User: The target is the probable endolytic peptidoglycan transglycosylase RlpA from Cytophagales: MELKTTGGSSKSSGSGGSTSSGGSSGGSNVVRTLRGKASYYHNKFHGRKTASGQTYNRYRLTAAHKTLPFNTKVEVRNLKNNRKVLVVINDRLPRTSTRSIDLSRAAAERIGMIRDGVVSVEMKILRR

The starting minibinder is: DEEEEDRIAEKYYNLFKNKKISLRTAIKMLMKELGVKWGYAYVGFYDLADDPELKKLIEEEFKKQ

Computed backbone of the complex, before any changes:
């Protein structure tokens, strides 16, 4: 597994937008950092429609969140093992849930959380 | 085997649902049989529950962890 470097510069920001030398290039793509609990979809949900109107596909890297806009990219880090996965928000989680994010099966596998079921995560919200 | 593990989880969920064992006992037995953490049982049982009151009970047990 390779961690995304935060030391490189973001080309999408362009040179005119940054007045400081080098700044937090990886961090400049990150608009927010949150923490919470992650779980993942039960296999029975494969093929059902998500809140965004897309079909939930357990093999894609997607997630449900309480409030983040659909198509938001989130880097999810499993705090137990430091493994990371980049997911796209395409579904909703109830506001009353104790979980902050529900991952697709593939995303949960990528960060080694299947047998744990629920893990503490850091979520870095990325701008487009 | 995911299908077999799902069937085993449903077995313990049904014992709890039918009041044969407590929720905590169902979680512990599933953990022991599959070698999984309590969170695995929580995810499976929460999604198997079709009654909001059962979902609430399972969520409250999750908060204790």
């Amino acid at each position: 597994m390779e961690l995304k470097t935060t030391g490189g510069s973001s080309k999408s920001s362009g040179s005119g937008g940054s007045t400081s030398s080098g700044g937090s290039s990886g961090g400049s793509n990150v608009v927010r950092t949150l923490r919470g609990k992650a779980s993942y979809y039960h296999n029975k949900f494969h093929g059902r429609k998500t809140a965004s109107g897309q079909t939930y596909n357990r093999y894609r890297l997607t997630a449900a969140h309480k409030t983040l806009p659909f198509n938001t990219k989130v880097e999810v880090r499993n705090l137990k093992n430091n493994r990371k996965v980049l997911v796209v928000i395409n579904d909703r989680l109830p506001r009353t849930s104790t979980r902050s994010i529900d991952l697709s099966r593939a995303a949960a596998e990528r960060i080694g959380m299947i047998r744990d079921g629920v893990v503490s995560v850091e979520m870095k919200i990325l701008r487009r | 085997d995911e299908e077999e593990e799902d069937r085993i989880a449903e077995k313990y969920y049904n014992l709890f649902k039918n009041k044969k064992i407590s929720l905590r006992t169902a979680i512990k037995m599933l953990m022991k049989e599959l070698g999984v953490k309590w969170g695995y049982a929580y995810v499976g049982f929460y999604d198997l529950a079709d009654d909001p009151e059962l979902k609430k009970l399972i969520e409250e047990e999750f908060k204790k962890q």

Where do they meet?

Reply: Binder helix 3 and the preceding loop lie against target H42 to F45 and I114 to V118. Helix 1 offers glutamates to target R58, R105 and R115, and helix 4 reaches target T98 and R99. Structures and outcomes alike are computed, not measured, with each effect drawn from comparing predicted interfaces. Each candidate is built on and judged against the incumbent, the best design so far.

User: What do E to R at position 2 and D to T at position 47 do?

Reply: Binder E2 forms salt bridges with target R58 and R105 and hydrogen-bonds to N43. Binder D47 rests against target H42 and F45, hydrogen-bonding to H42 and K44. Predicted binding is much weaker, with no reliable placement. Charge reversal may contribute, but the mutations are not separated.

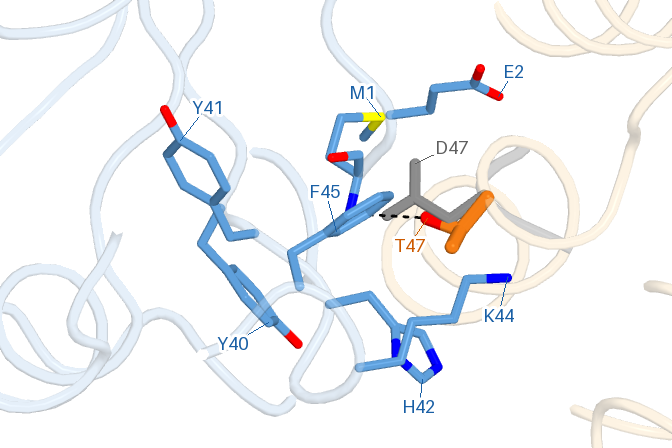
D to T at position 47 near target H42, K44 and F45, with the old side chain gray, the new orange and the target blue. In every panel, a dashed line is a polar contact in that particular model; a bond that most other predictions lack is treated as absent in the text.

User: And E to Q at position 2 with Y to E at position 42?

Reply: Binder E2 pairs with those arginines, while Y42 lies against target R99 and V118, hydrogen-bonding to R99. Predicted affinity is far lower and the docking uncertain, plausibly from losing both a charge and an aromatic surface.

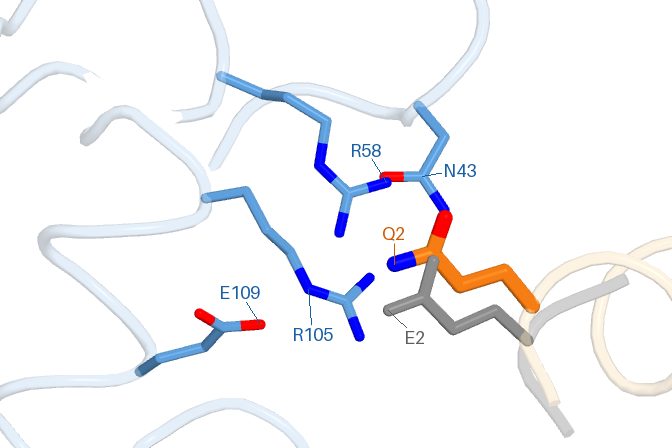
E to Q at position 2, overlaid on the earlier pose beside target R58 and R105.

User: Y to M at position 40 and D to N at position 47?

Reply: Binder Y40 covers target I114 and R115, and D47 meets target H42. The pair is predicted to diminish binding sharply, leaving no dependable pose. The ring, the carboxylate or both may matter.

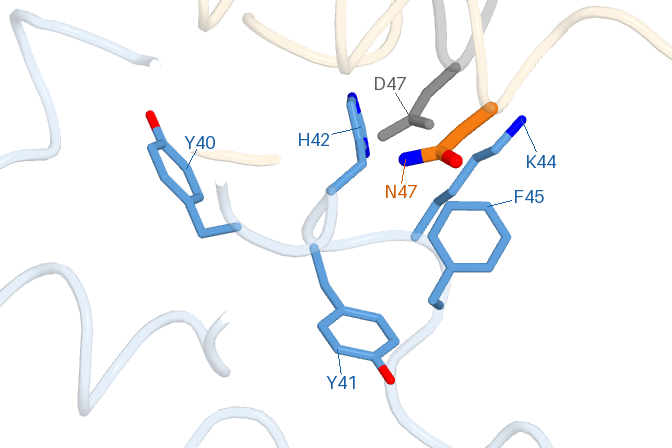
D to N at position 47 near target H42, K44 and F45.

User: What about Y to F at position 46?

Reply: Binder Y46, in helix 3, only grazes target R99. Predicted binding is weaker. Phenylalanine grazes it too, so the contacts offer no explanation.

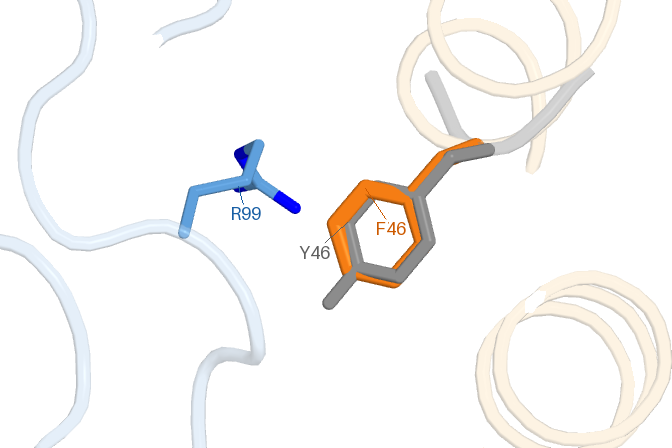
Y to F at position 46 beside target R99.

User: F to Y at position 62?

Reply: Binder F62, in helix 4, rests on target T98 and V118. Predicted affinity is lower. Tyrosine keeps V118 but loses T98, which may outweigh a new contact between binder L48 and target H42.

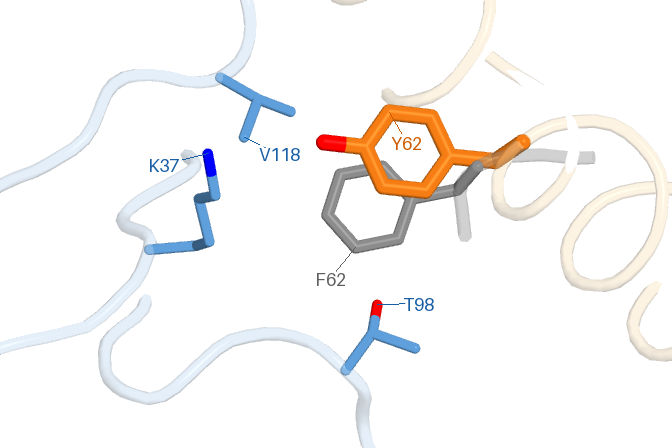
F to Y at position 62 near target T98 and V118.

User: G to T at position 44 with Y to F at position 46?

Reply: In helix 3, G44 skims target H42 and Y46 skims target R99. Predicted binding is stronger, making this the incumbent. T44 still skims H42, while F46 now meets target L3 and binder L48 reaches H42. Since F46 alone is unfavorable, threonine appears to make the difference, perhaps by steadying the helix.

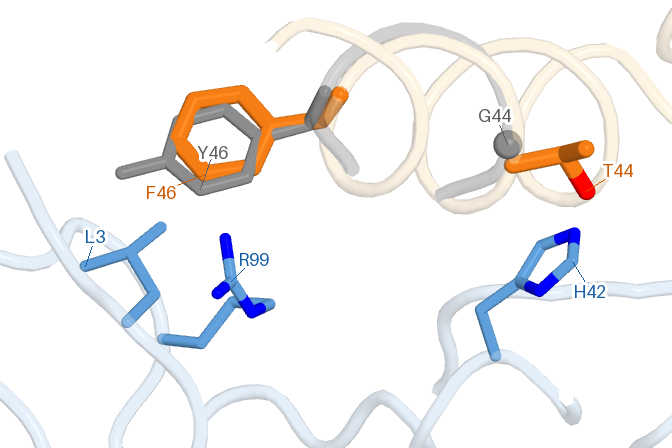
G to T at position 44 and Y to F at position 46, with target L3, H42 and R99.

User: D to I at position 47 and L to S at position 48?

Reply: Both old residues touch target H42, and D47 now also pairs with target K4. Predicted affinity is much lower. The binder shifts: I47 touches only target K44, S48 has no stable partner, and binder E2 loses target R58. New contacts elsewhere apparently cannot compensate.

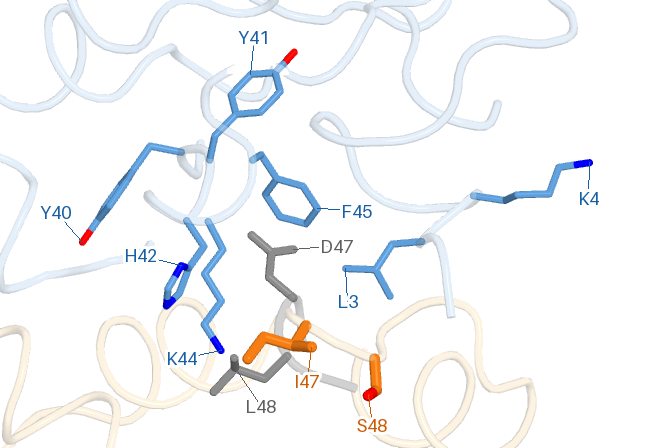
D to I at position 47 and L to S at position 48, with target K4, H42 and K44.

User: How does F to M at position 46 fare?

Reply: Binder F46 leans on target L3. This mutation is predicted to diminish binding greatly. Methionine merely brushes target E2, and salt bridges to target K4 and K44 disappear, suggesting the ring helps position its neighbors.

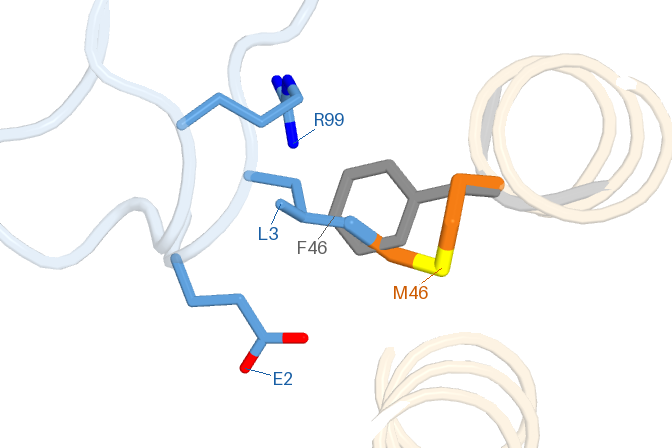
F to M at position 46 near target E2, L3 and R99.

User: G to V at position 39?

Reply: Binder G39, in helix 3, lightly contacts target D116, G117 and V118. Predicted binding is far weaker, without a trustworthy pose. There is probably no room for a branched side chain.

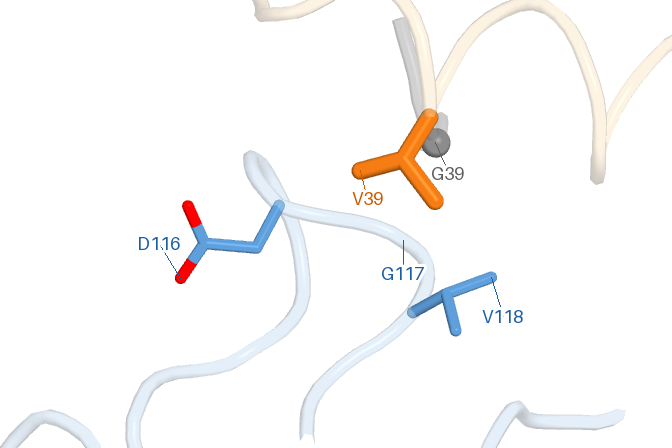
G to V at position 39, overlaid on the earlier pose beside target D116 to V118.

User: E to K at position 2 and K to L at position 55?

Reply: Binder E2 bridges target R58 and R105, whereas K55, in helix 4, has no lasting target contact. Predicted affinity is far lower, with placement unresolved. The arginines likely repel the new lysine.

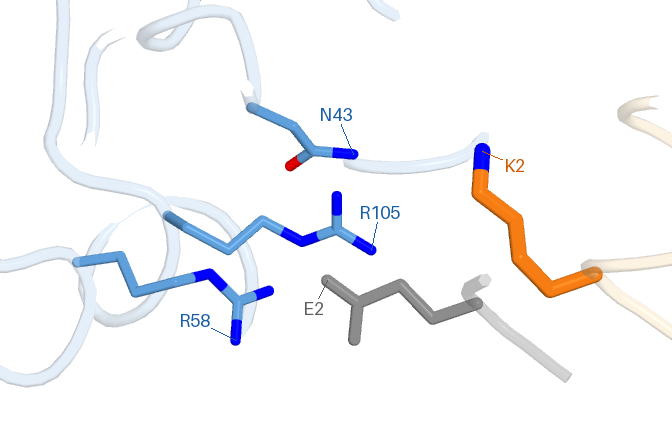
E to K at position 2 near target N43, R58 and R105.

User: E to W at position 2 and F to D at position 46?

Reply: Binder E2 holds the same arginines, and F46 touches target L3. This candidate is predicted to diminish binding severely. No clear pose emerges, perhaps because both charge pairing and nonpolar packing are removed.

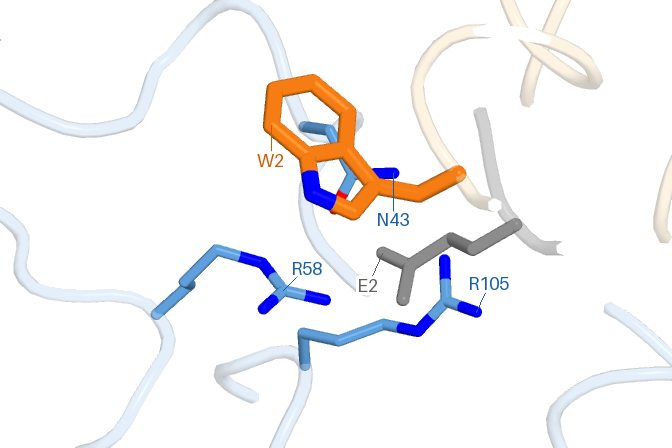
E to W at position 2 near target N43, R58 and R105.

User: K to G at position 37 and F to V at position 46?

Reply: Binder loop residue K37 lies along target R115 and D116, and F46 against target L3. Predicted binding is much weaker. Glycine retains only the backbone hydrogen bond to R115, and valine just brushes target R99. Both replacements may be too small.

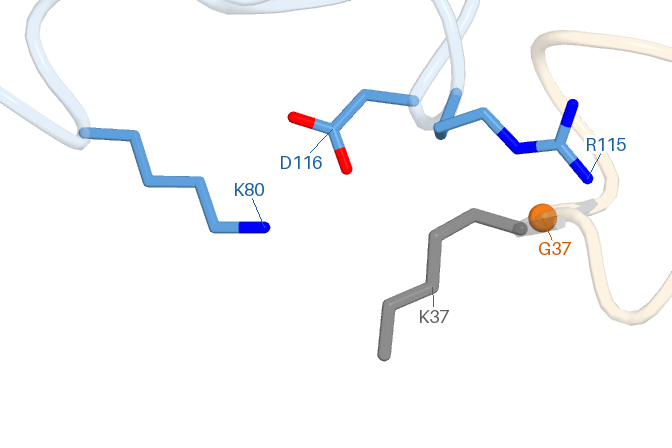
K to G at position 37 near target K80, R115 and D116.

User: E to R at position 2 and P to V at position 52?

Reply: Binder E2 pairs with target arginines, while P52, in helix 4, has no persistent target partner. Predicted affinity is much lower, with no settled pose. Charge repulsion is again plausible, though not isolated.

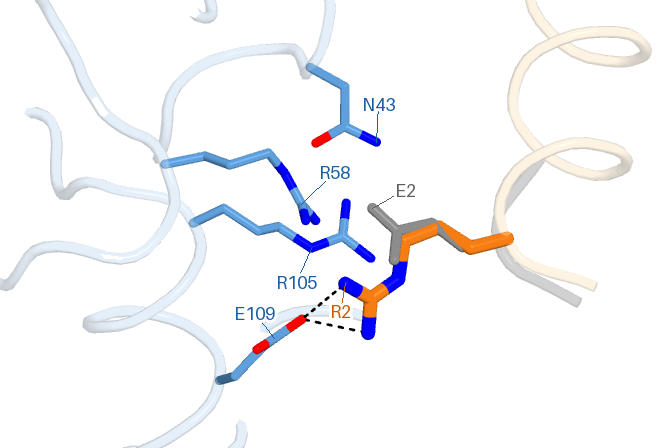
E to R at position 2 near target R58, R105 and E109.

User: V to K at position 36 and F to D at position 46?

Reply: Binder loop residue V36 touches target R115, and F46 target L3. Predicted binding is far weaker, although D46 gains a salt bridge to target R99. K36 still touches R115, but binder E5, L34 and Y40 lose their contacts with it, possibly because the added positive charge displaces it.

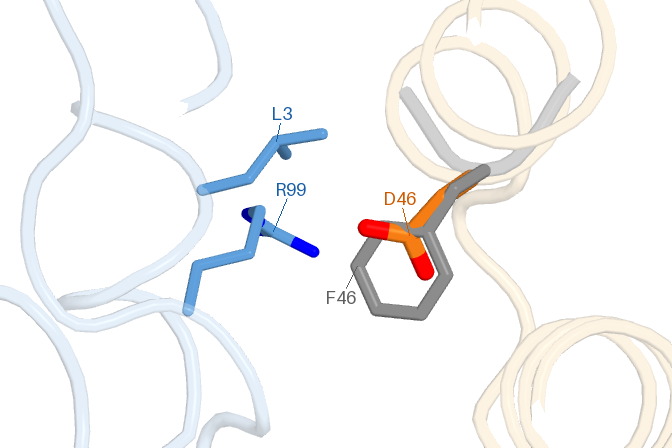
F to D at position 46 near target L3 and R99.

User: Y to R at position 40 and F to W at position 46?

Reply: Binder Y40 covers target I114 and R115, and F46 meets target L3. Together the mutations are predicted to diminish binding markedly. R40 hydrogen-bonds to target Y40 but gives up that packing and approaches positive target R105. These costs may outweigh W46's contacts with target K4, P94 and R99.

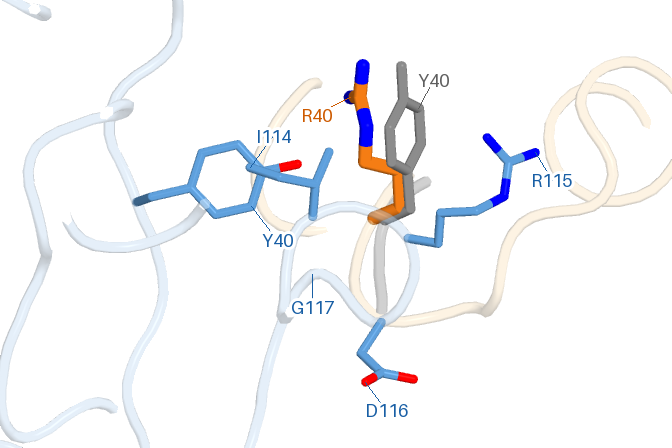
Y to R at position 40 near target Y40, I114 and R115.

User: I to M at position 27?

Reply: Binder I27, in helix 2, makes no consistent target contact. Predicted affinity is higher, and M27 joins the incumbent. Methionine makes none either, so contacts do not explain it; altered packing within the binder is one possibility.

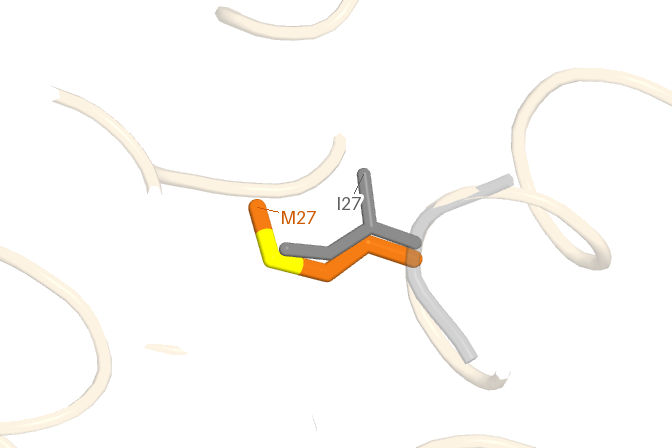
I to M at position 27, with no target residue near enough to draw.

User: V to P at position 36 and K to Y at position 37?

Reply: Binder V36 touches target R115, while K37 bonds to its backbone and rests on target D116. Predicted binding is much weaker, with no convincing placement. Proline may distort the loop, or tyrosine may crowd it.

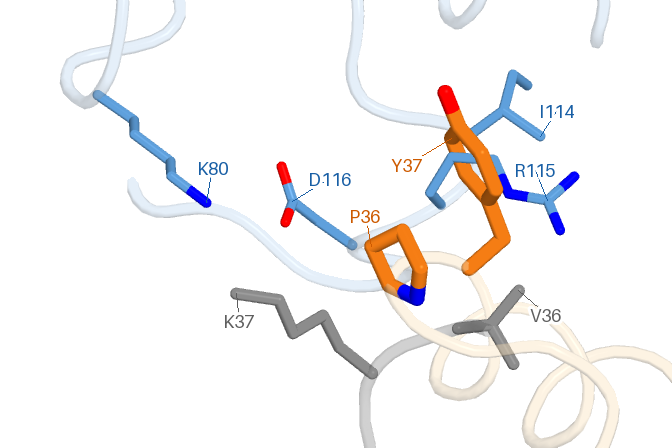
V to P at position 36 and K to Y at position 37, overlaid on the earlier pose near target R115 and D116.

User: W to V at position 38 and F to Y at position 62?

Reply: Binder W38, in helix 3, lacks a regular target partner, and F62 now touches only target V118. The pair is predicted to boost binding and is carried forward. V38 stays off the target, Y62 keeps V118, and binder Y42 gains packing against target R99. Y62 alone is unfavorable in the starting design, so V38 or the intervening mutations may explain the difference.

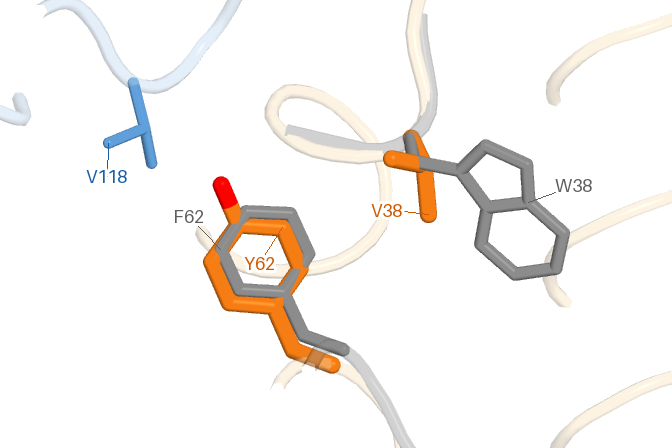
W to V at position 38 and F to Y at position 62, with target V118.

User: Which design is best overall?

Reply: This incumbent, carrying M27, V38, T44, F46 and Y62, has far stronger predicted binding than the start: DEEEEDRIAEKYYNLFKNKKISLRTAMKMLMKELGVKVGYAYVTFFDLADDPELKKLIEEEYKKQ

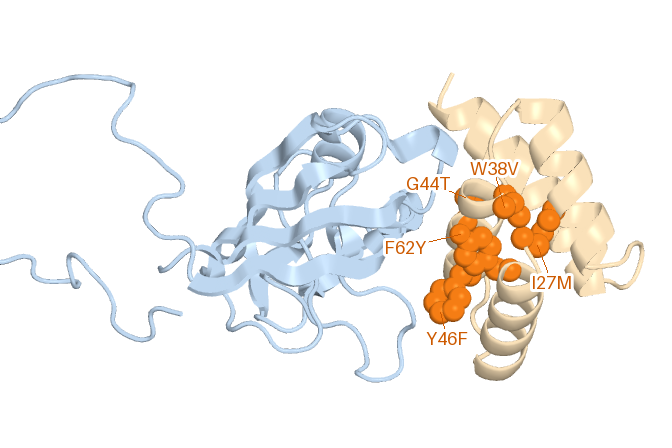
The final complex, with the target pale blue, the binder pale orange and the mutated side chains as orange spheres.

User: What does this target want from a binder?

Reply: The predictions favor acidic binder residues facing its basic surface: E2 at target R58 and R105, E5 at target R115, and D47 and D50 around target H42 and K44. They also favor binder V36 and K37 holding the loop along target R115 and D116, a tiny G39, and aromatic rings at binder positions 40, 42 and 62 against target I114, R99 and V118. Binder F46 is favored alongside T44, and positions off the interface, such as 27, can help too.

They disfavor positive charge at binder positions 2, 36 or 40, bulk at 39, nonaromatic residues at 46 and replacing D47, though much of that evidence comes from paired mutations.